Biochemist: How does a small protein grip a surface where greasy side chains on a helix sit beside a loop bearing charged lysines? That is the problem this site poses, on a ribonuclease HI family protein from the Patescibacteria group.

The target is: MMQSMINLQATDQVKIFSDGGARGNPGPAATGYVVIVGEEVVWEDKNYLGETTNNVAEYEAIKQALSKIASLPLLPKSIDCFLDSELVVKQLKGEYKIKQAHLALHATQVYQLIKQMKERGCAQISFNYVPRTQNKAADALVNQALDAQAKL

The starting minibinder, 93 residues long, is: SPKEEVEEIAGDEYDKLAERLKEEFPSDEKDINELLKDFKKDLKDAIEELIEDNANDPEKLIKKARQVLSFLRKQYIRQAEINHEKRVAKANQ

This is the structural model for those sequences.
């Protein structure tokens, strides 16, 4: 049986590192993310997406990570999210307008999750840019998902 | 037709934004006019993308249009709030 249970407390300092990428733009794409409490990785996952773009994959990765936290019976009061896409971070922070319809749909889904999580006590969710060298764990998961699909 | 319905939704969103900004920021007429001009362009671009991507599923097209075009309106409300706050801050110098 795969490990499918994590337990968070309201006072936990939760960080998410997420990454999404495609080989080609568009091309075969995947997501990867890690959930960290304190200094410990408590959850990680990766998913193949099929053919899509780098930006769609980035949005899907953070949506999957937040969805995982939202599926838990108890939510932390705050989550700090880290992405290596400056564009997506600025779009999610409202600093850049999203003009493409398909990206607006993805952003809407992320904001709906945030709203639901706020109603359940997760009042503070931040989005922060990090360089790719500080996002290696999530990047490795993306590559693992892409490599696994390429062998099929 | 689904295309006509999406264009009607876009028109409704334009009117909602215009009404909201004129009510909330009545002293910001120049900014409102520029925001509405940009919003109209963004609505047209989004409609073209939605129709192209969803030509074979009218129910999905209409549902996505309501979500996307409302999202664009909310972005412009936020921008108008930011612009107004900057003007108030300058006036208080």
């Amino acid at each position: 049986m795969m490990q499918s249970m994590i337990n968070l407390q309201a006072t936990d300092q939760v960080k998410i590192f997420s990454d999404g990428g495609a080989r080609g733009n568009p091309g075969p794409a995947a997501t990867g993310y890690v959930v960290i409490v304190g200094e410990e990785v408590v959850w990680e996952d990766k998913n193949y997406l099929g053919e899509t773009t780098n930006n769609v994959a980035e949005y899907e990765a953070i949506k999957q990570a937040l969805s995982k936290i939202a599926s838990l019976p108890l939510l932390p009061k705050s989550i700090d999210c880290f992405l290596d896409s400056e564009l997506v971070v600025k779009q999610l922070k409202g600093e850049y307008k999203i003009k493409q319809a398909h990206l607006a749909l993805h952003a809407t889904q992320v904001y709906q999750l945030i709203k639901q999580m706020k109603e359940r006590g997760c009042a503070q969710i931040s989005f922060n840019y990090v360089p790719r060298t500080q996002n290696k764990a999530a990047d490795a998961l993306v590559n693992q998902a892409l490599d696994a699909q390429a062998k099929l | 037709s689904p295309k006509e319905e999406v264009e009607e939704i876009a028109g409704d969103e334009y009117d909602k934004l215009a009404e909201r900004l004129k009510e909330e920021f009545p002293s910001d007429e120049k900014d409102i006019n520029e925001l509405l001009k940009d919003f109209k362009k963004d609505l047209k671009d989004a409609i073209e993308e939605l129709i192209e991507d969803n030509a074979n599923d009218p129910e999905k097209l209409i549902k996505k249009a309501r979500q996307v075009l409302s999202f664009l309106r909310k972005q412009y409300i936020r921008q108008a709030e930011i612009n107004h706050e900057k003007r108030v801050a300058k006036a208080n110098q």

Structural biologist: The binder meets that site with its second and third helices. All structures and binding effects here are computed predictions, not experimental findings. Each round edits the best binder so far, which we call the reference.

Biochemist: Lys74, on the binder's third helix, has no lasting target contact. If the reference acquires Lys74Gln, which way does binding move?

Structural biologist: Downward, the prediction says. Glutamine makes no lasting contact either, so the contacts don't explain the loss.

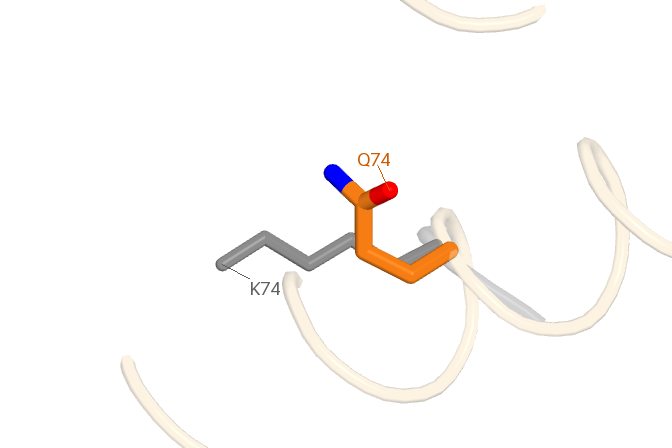
Lys74Gln, with the old side chain gray and the new one orange; target residues, otherwise blue, are too distant to appear. Each close-up shows one of several predicted models, with close polar atoms joined by dashes; the text counts only contacts that most of the models share.

Biochemist: On the same helix, Gln67 rests against the target's Leu105. Claim: Gln67Tyr makes a better binder. Agree?

Structural biologist: Disagree; it is predicted to bind far worse. Tyrosine only grazes the target's Leu105, Thr108 and Gln112, so its large ring probably fits this surface poorly.

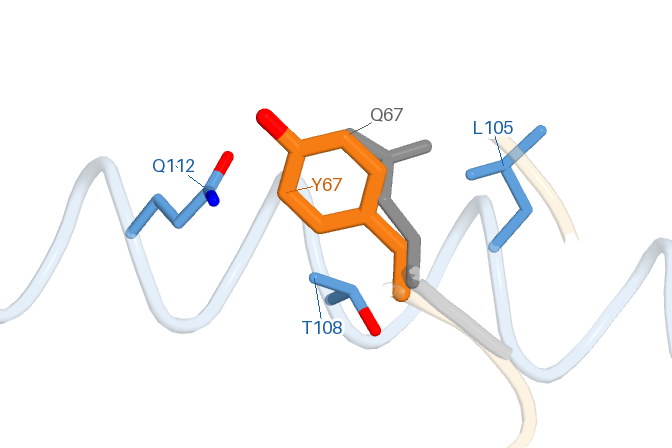
Gln67Tyr beside target Leu105, Thr108 and Gln112.

Biochemist: Binder Glu49, on the second helix, hydrogen-bonds to the target's His102 and the backbone of Ala101 and His102. Binder Phe71, on the third, lies against target Ile98, Ala104, Ala107 and Tyr111. I only have budget for improvements. Does Glu49Val with Phe71Met qualify?

Structural biologist: It doesn't; predicted binding drops sharply. No reliable bound arrangement emerges. Losing either the hydrogen-bonding carboxylate or the aromatic ring could be responsible.

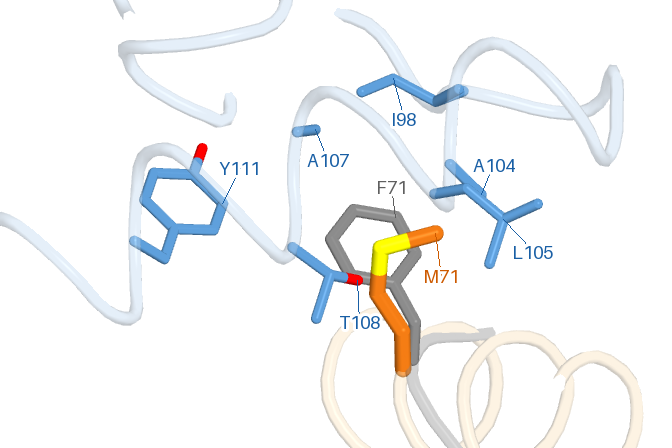
Phe71Met overlaid on the earlier design's pose, with target Ile98, Ala104, Ala107 and Tyr111.

Biochemist: Suppose that same ring just gains a hydroxyl, through Phe71Tyr. Where does binding go?

Structural biologist: Far down, in the prediction, and the binder cannot be placed with confidence. The largely nonpolar patch may lack room or a hydrogen-bond partner for the hydroxyl.

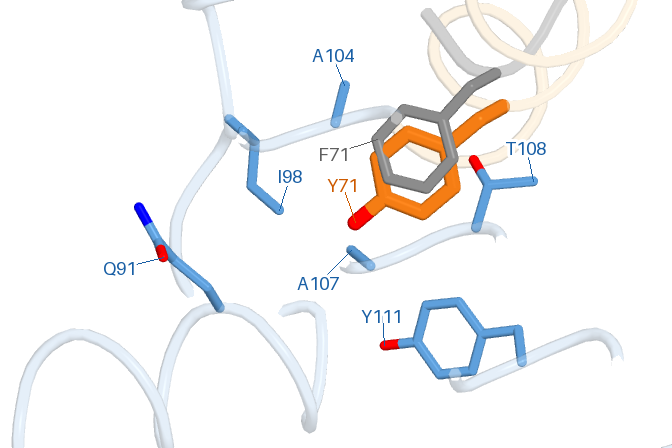
Phe71Tyr among target Gln91, Ile98, Ala104, Ala107 and Tyr111.

Biochemist: The binder's second-helix Asp42 touches target Lys99. On its third helix, Lys64 touches target Leu105 and Leu72 brushes target Ile98. Would you agree that Asp42Glu, Lys64Gly and Leu72Tyr together improve it?

Structural biologist: No, modelled binding is far worse, with no dependable complex. Glycine removes a side chain and tends to destabilize helices, but any of these edits could contribute.

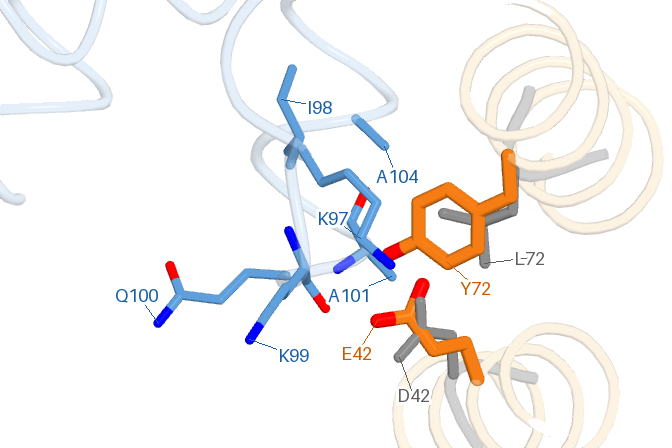
Leu72Tyr and Asp42Glu near target Lys97, Ile98 and Lys99.

Biochemist: Next come Ser27Thr, in a binder loop without steady target contact, Gln67Leu, facing target Leu105, and Phe71Ile, at the nonpolar patch. Are they worth funding?

Structural biologist: No, expected binding falls steeply. The binder's placement is uncertain. I suspect isoleucine cannot replace the broad ring at 71, although this round doesn't isolate that edit.

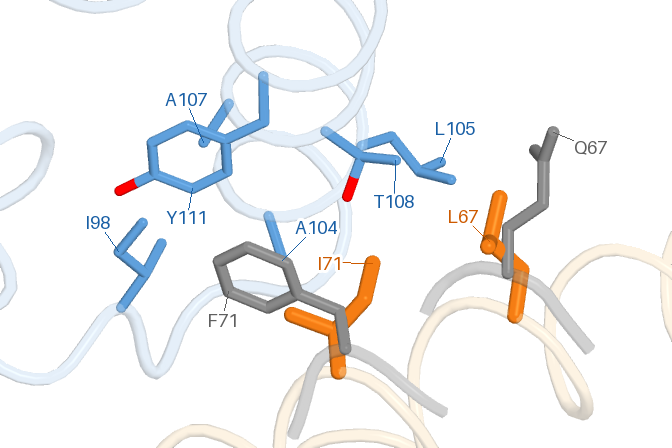
Phe71Ile and Gln67Leu with target Ile98, Ala104, Leu105 and Tyr111.

Biochemist: Tyr76, on the binder's third helix, lies against the target loop's Lys97. What would Tyr76Lys do to binding?

Structural biologist: Lower it, according to the prediction. The new lysine puts positive charge near Lys97, which probably repels it. Binder Asp38 and Asp42 gain salt bridges to Lys97, but binder Asp42, Val68 and Gln79 lose their packing against target Lys99, Ala104 and Lys97, respectively.

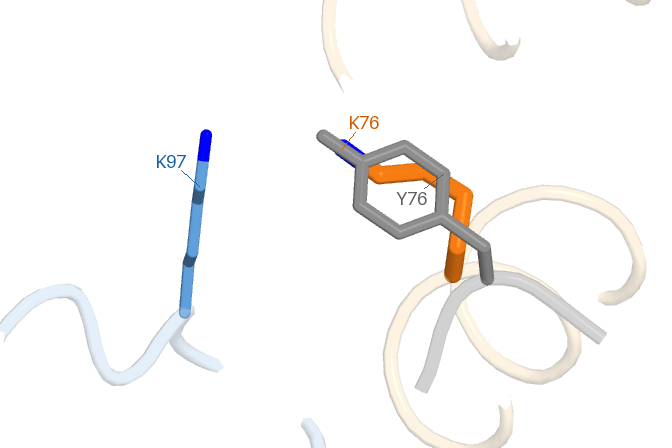
Tyr76Lys beside target Lys97.

Biochemist: Glu49Tyr replaces the hydrogen-bonding glutamate, and Gln67His changes the neighbor of target Leu105. Claim: this pair beats the reference.

Structural biologist: I disagree; computed binding is far weaker. There is no trustworthy complex to inspect, but tyrosine seems unlikely to reproduce the carboxylate's bonds, and a ring at 67 may again fit badly.

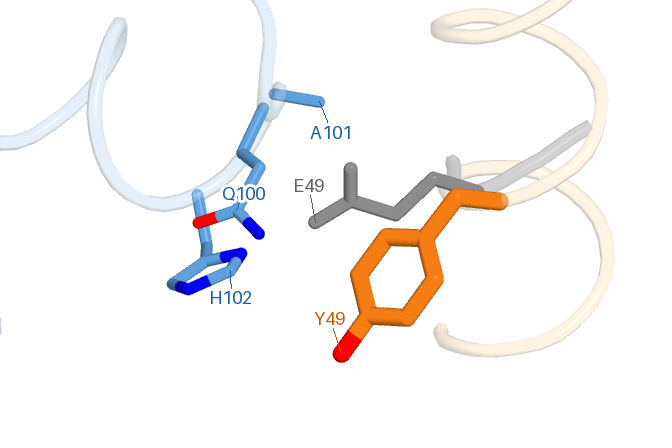
Glu49Tyr overlaid on the earlier design's pose, with target Gln100, Ala101 and His102.

Biochemist: Take those positions again as Glu49Arg and Gln67Lys, adding Gln79Ala. That third-helix glutamine touches and hydrogen-bonds to target Lys97. Does this make my budget?

Structural biologist: It doesn't; predicted binding is much poorer, and no convincing pose appears. Added positive charge near a lysine-bearing loop could hurt, as could losing hydrogen-bond acceptors. The starting design remains the reference.

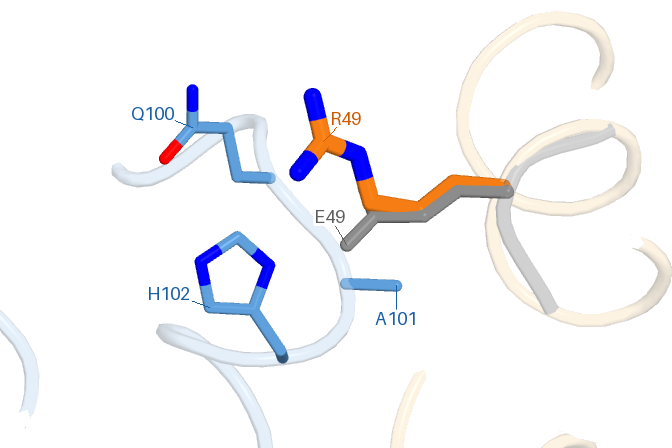
Glu49Arg overlaid on the earlier design's pose, with target Gln100, Ala101 and His102.

Biochemist: Imagine Ile47Val, at a second-helix position without steady target contact, together with Gln67Leu, opposite target Leu105. Which direction now?

Structural biologist: Upward, in the prediction, so both edits enter the reference. Leu67 keeps the Leu105 contact and Val47 stays off the target, while binder Val68 loses its contact with target Ala104. Leucine against leucine is a plausible hydrophobic gain, though Val47 may contribute. This also makes Gln67Leu a less likely culprit in its earlier combination.

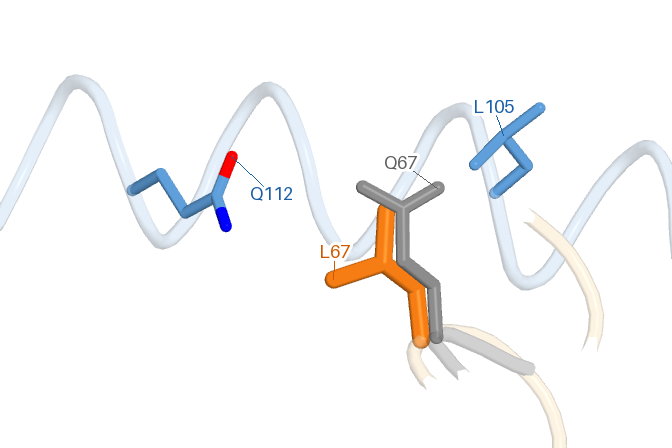
Gln67Leu beside target Leu105 and Gln112.

Biochemist: Val68, on the binder's third helix, now touches target Ala101 and Leu105, and binder Glu49 retains its hydrogen bonds. Glu49His with Val68Phe is an improvement: agree or disagree?

Structural biologist: Disagree; it is expected to bind far worse. The bound geometry is unresolved. Phenylalanine may crowd the target helix, and histidine may miss the bonds glutamate makes.

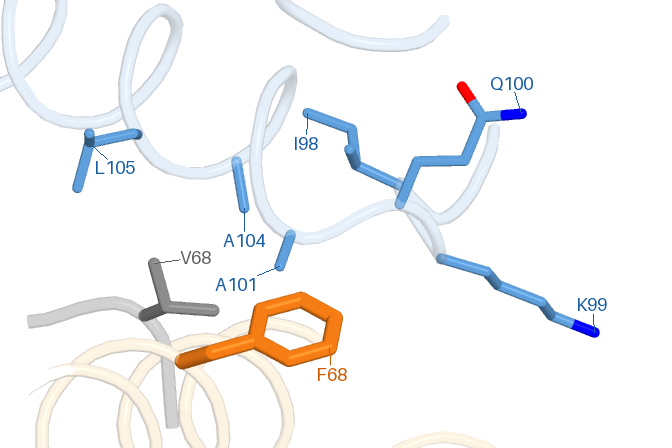
Val68Phe near target Ala101, Ala104 and Leu105.

Biochemist: Leu67Ile only moves the branch in the side chain touching target Leu105. Does it qualify for funding?

Structural biologist: It qualifies; predicted binding rises, and this becomes the reference. Ile67 contacts both Leu105 and Thr108 on the target, and binder Val68 regains target Ala104. Since the isomers are similarly greasy, shape is the likely reason.

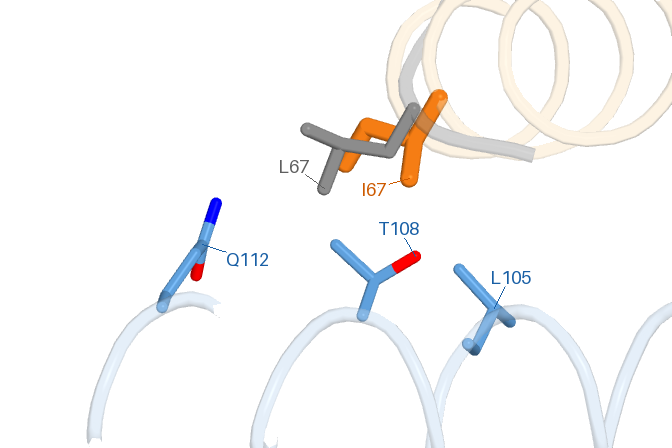
Leu67Ile with target Leu105, Thr108 and Gln112.

Biochemist: Binder Glu23, on the first helix, has no lasting target contact. Lys64 meets target Leu105, and Leu72 skims target Ile98 and Lys99. With Glu23Lys, Lys64Arg and Leu72Phe, where does binding head?

Structural biologist: Up, as modelled, and all three are carried forward. Lys23 remains out of contact and Arg64 still meets Leu105, while Phe72 settles against Ile98 and Lys99. The larger ring plausibly fills space beside the target loop, but it can't be given sole credit.

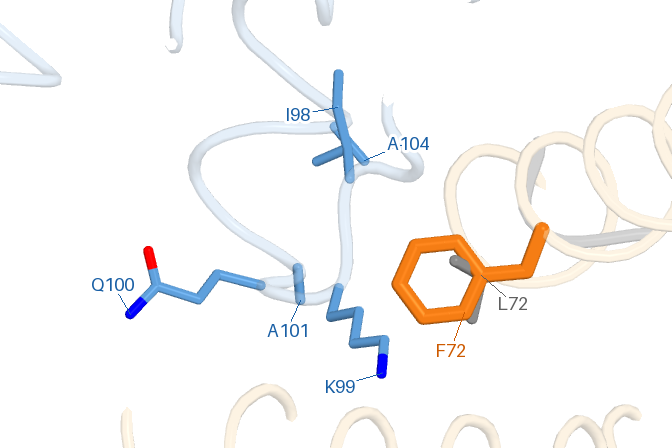
Leu72Phe beside target Ile98, Lys99 and Ala104.

Biochemist: Gln75, on the binder's third helix, touches target Lys97 and Ile98 and hydrogen-bonds to the Ile98 backbone. Binder Phe71 still covers the nonpolar patch. Claim: Phe71Met with Gln75Tyr does better.

Structural biologist: Disagree; predicted binding is far worse. Met71 trades target Ile98 for Thr108, and Tyr75 keeps only Lys97. Binder Asp42 leaves target Lys99 for a salt bridge to Lys97, while binder Tyr76 swaps packing on that lysine for a hydrogen bond and Gln79 loses its own bond to it. Binder Glu49 gains contact with target Gln100. The gains apparently cannot offset the loosened hold on Ile98.

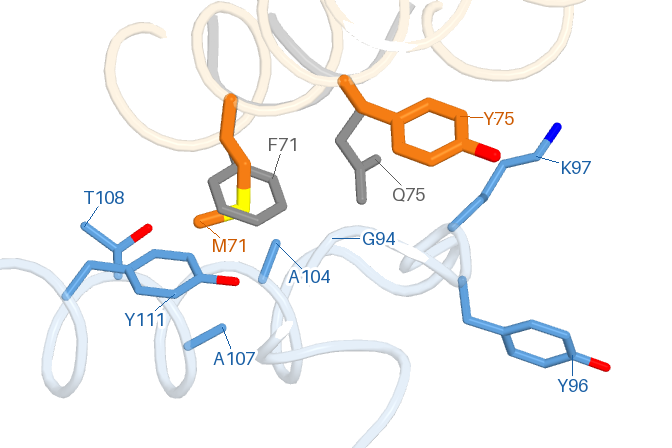
Phe71Met and Gln75Tyr with target Lys97, Ala104, Ala107, Thr108 and Tyr111.

Biochemist: The binder's Phe71 and Phe72 both touch target Ile98. Should my budget stretch to Phe71Asn with Phe72Leu?

Structural biologist: No, computed binding falls a long way, and the pose is unreliable. Leucine at 72 is tolerated in earlier references, so I mainly suspect the small, polar asparagine facing the nonpolar patch.

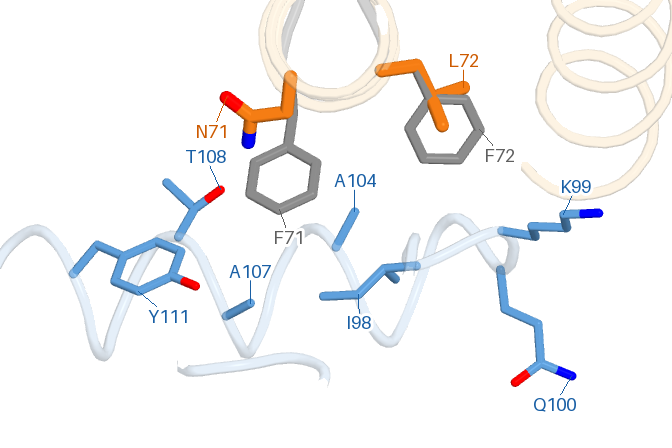
Phe71Asn and Phe72Leu overlaid on the earlier design's pose, with target Ile98, Lys99, Ala104 and Tyr111.

Biochemist: What if the reference acquires Phe72Gln and Tyr76Arg, replacing the rings that lie along target Lys97, Ile98 and Lys99?

Structural biologist: Predicted binding moves sharply down. Gln72 hydrogen-bonds to the Lys99 backbone but gives up the ring's packing. Arg76 touches Lys97, bringing like charges together, as lysine does there. Binder Asp42 also loses Lys99, and binder Gln79 loses Lys97. Repulsion and lost packing probably both matter.

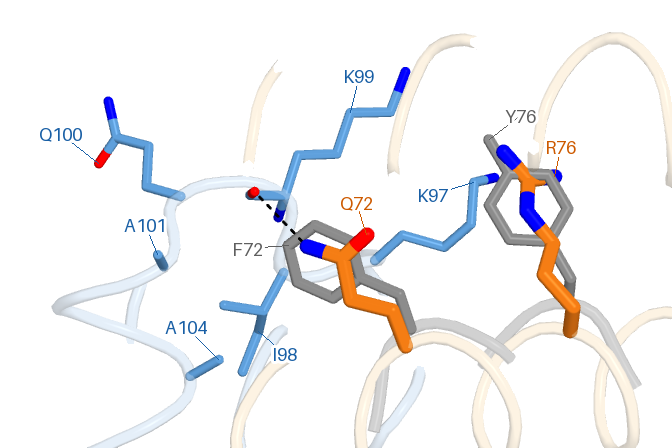
Phe72Gln and Tyr76Arg beside target Lys97, Ile98 and Lys99.

Biochemist: Asp42Asn and Glu49Val remove the binder's acids facing target Lys99 and the Ala101–His102 pair, respectively. I propose that this binds better. Agree?

Structural biologist: No, it is predicted to bind far worse, with no well-defined complex. Valine's side chain cannot make glutamate's hydrogen bonds, which is a likely cause, although neutralizing Asp42 may add to it.

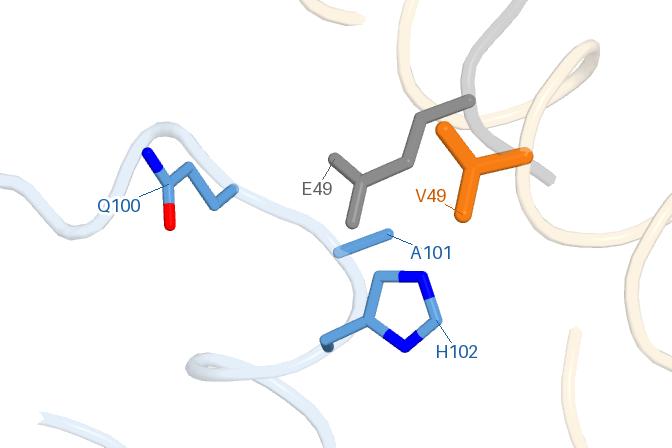
Glu49Val near target Gln100, Ala101 and His102.

Biochemist: Which design comes out best overall?

Structural biologist: The one carrying Glu23Lys, Ile47Val, Lys64Arg, Gln67Ile and Leu72Phe. It is predicted to bind far better than the start, with a confidently modelled interface.

Its sequence is: SPKEEVEEIAGDEYDKLAERLKKEFPSDEKDINELLKDFKKDLKDAVEELIEDNANDPEKLIKRARIVLSFFRKQYIRQAEINHEKRVAKANQ

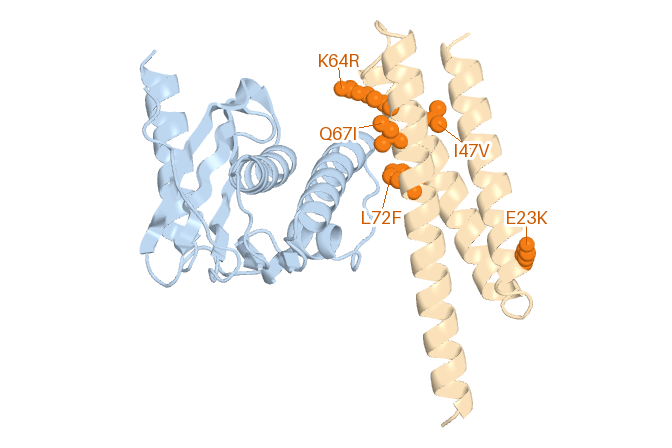
The final complex, with the target pale blue, the binder pale orange and side chains that differ from the start as orange spheres.

Biochemist: So what does this target want from a binder?

Structural biologist: The predictions favor closely fitted hydrophobic side chains flanked by hydrogen bonds. Against the target helix, that means the binder's Ile67, Val68 and Phe71, supported by Leu50 and Arg64, with Phe72 extending the packing onto the target loop. On the polar side, they favor keeping binder Glu49, whose carboxylate seems to cap the start of the target helix, and Gln75, bonded to the target's Ile98 backbone. Binder Tyr76 and Gln79 hold target Lys97, and Asp42 meets target Lys99.

They disfavor tyrosine at binder position 67, positive charge at 76, and even an added hydroxyl on Phe71. Every variant that replaces Glu49 also fares far worse, as do those placing a ring at 68 or 75. Those edits always come with others, so the case for keeping each of these residues is less direct.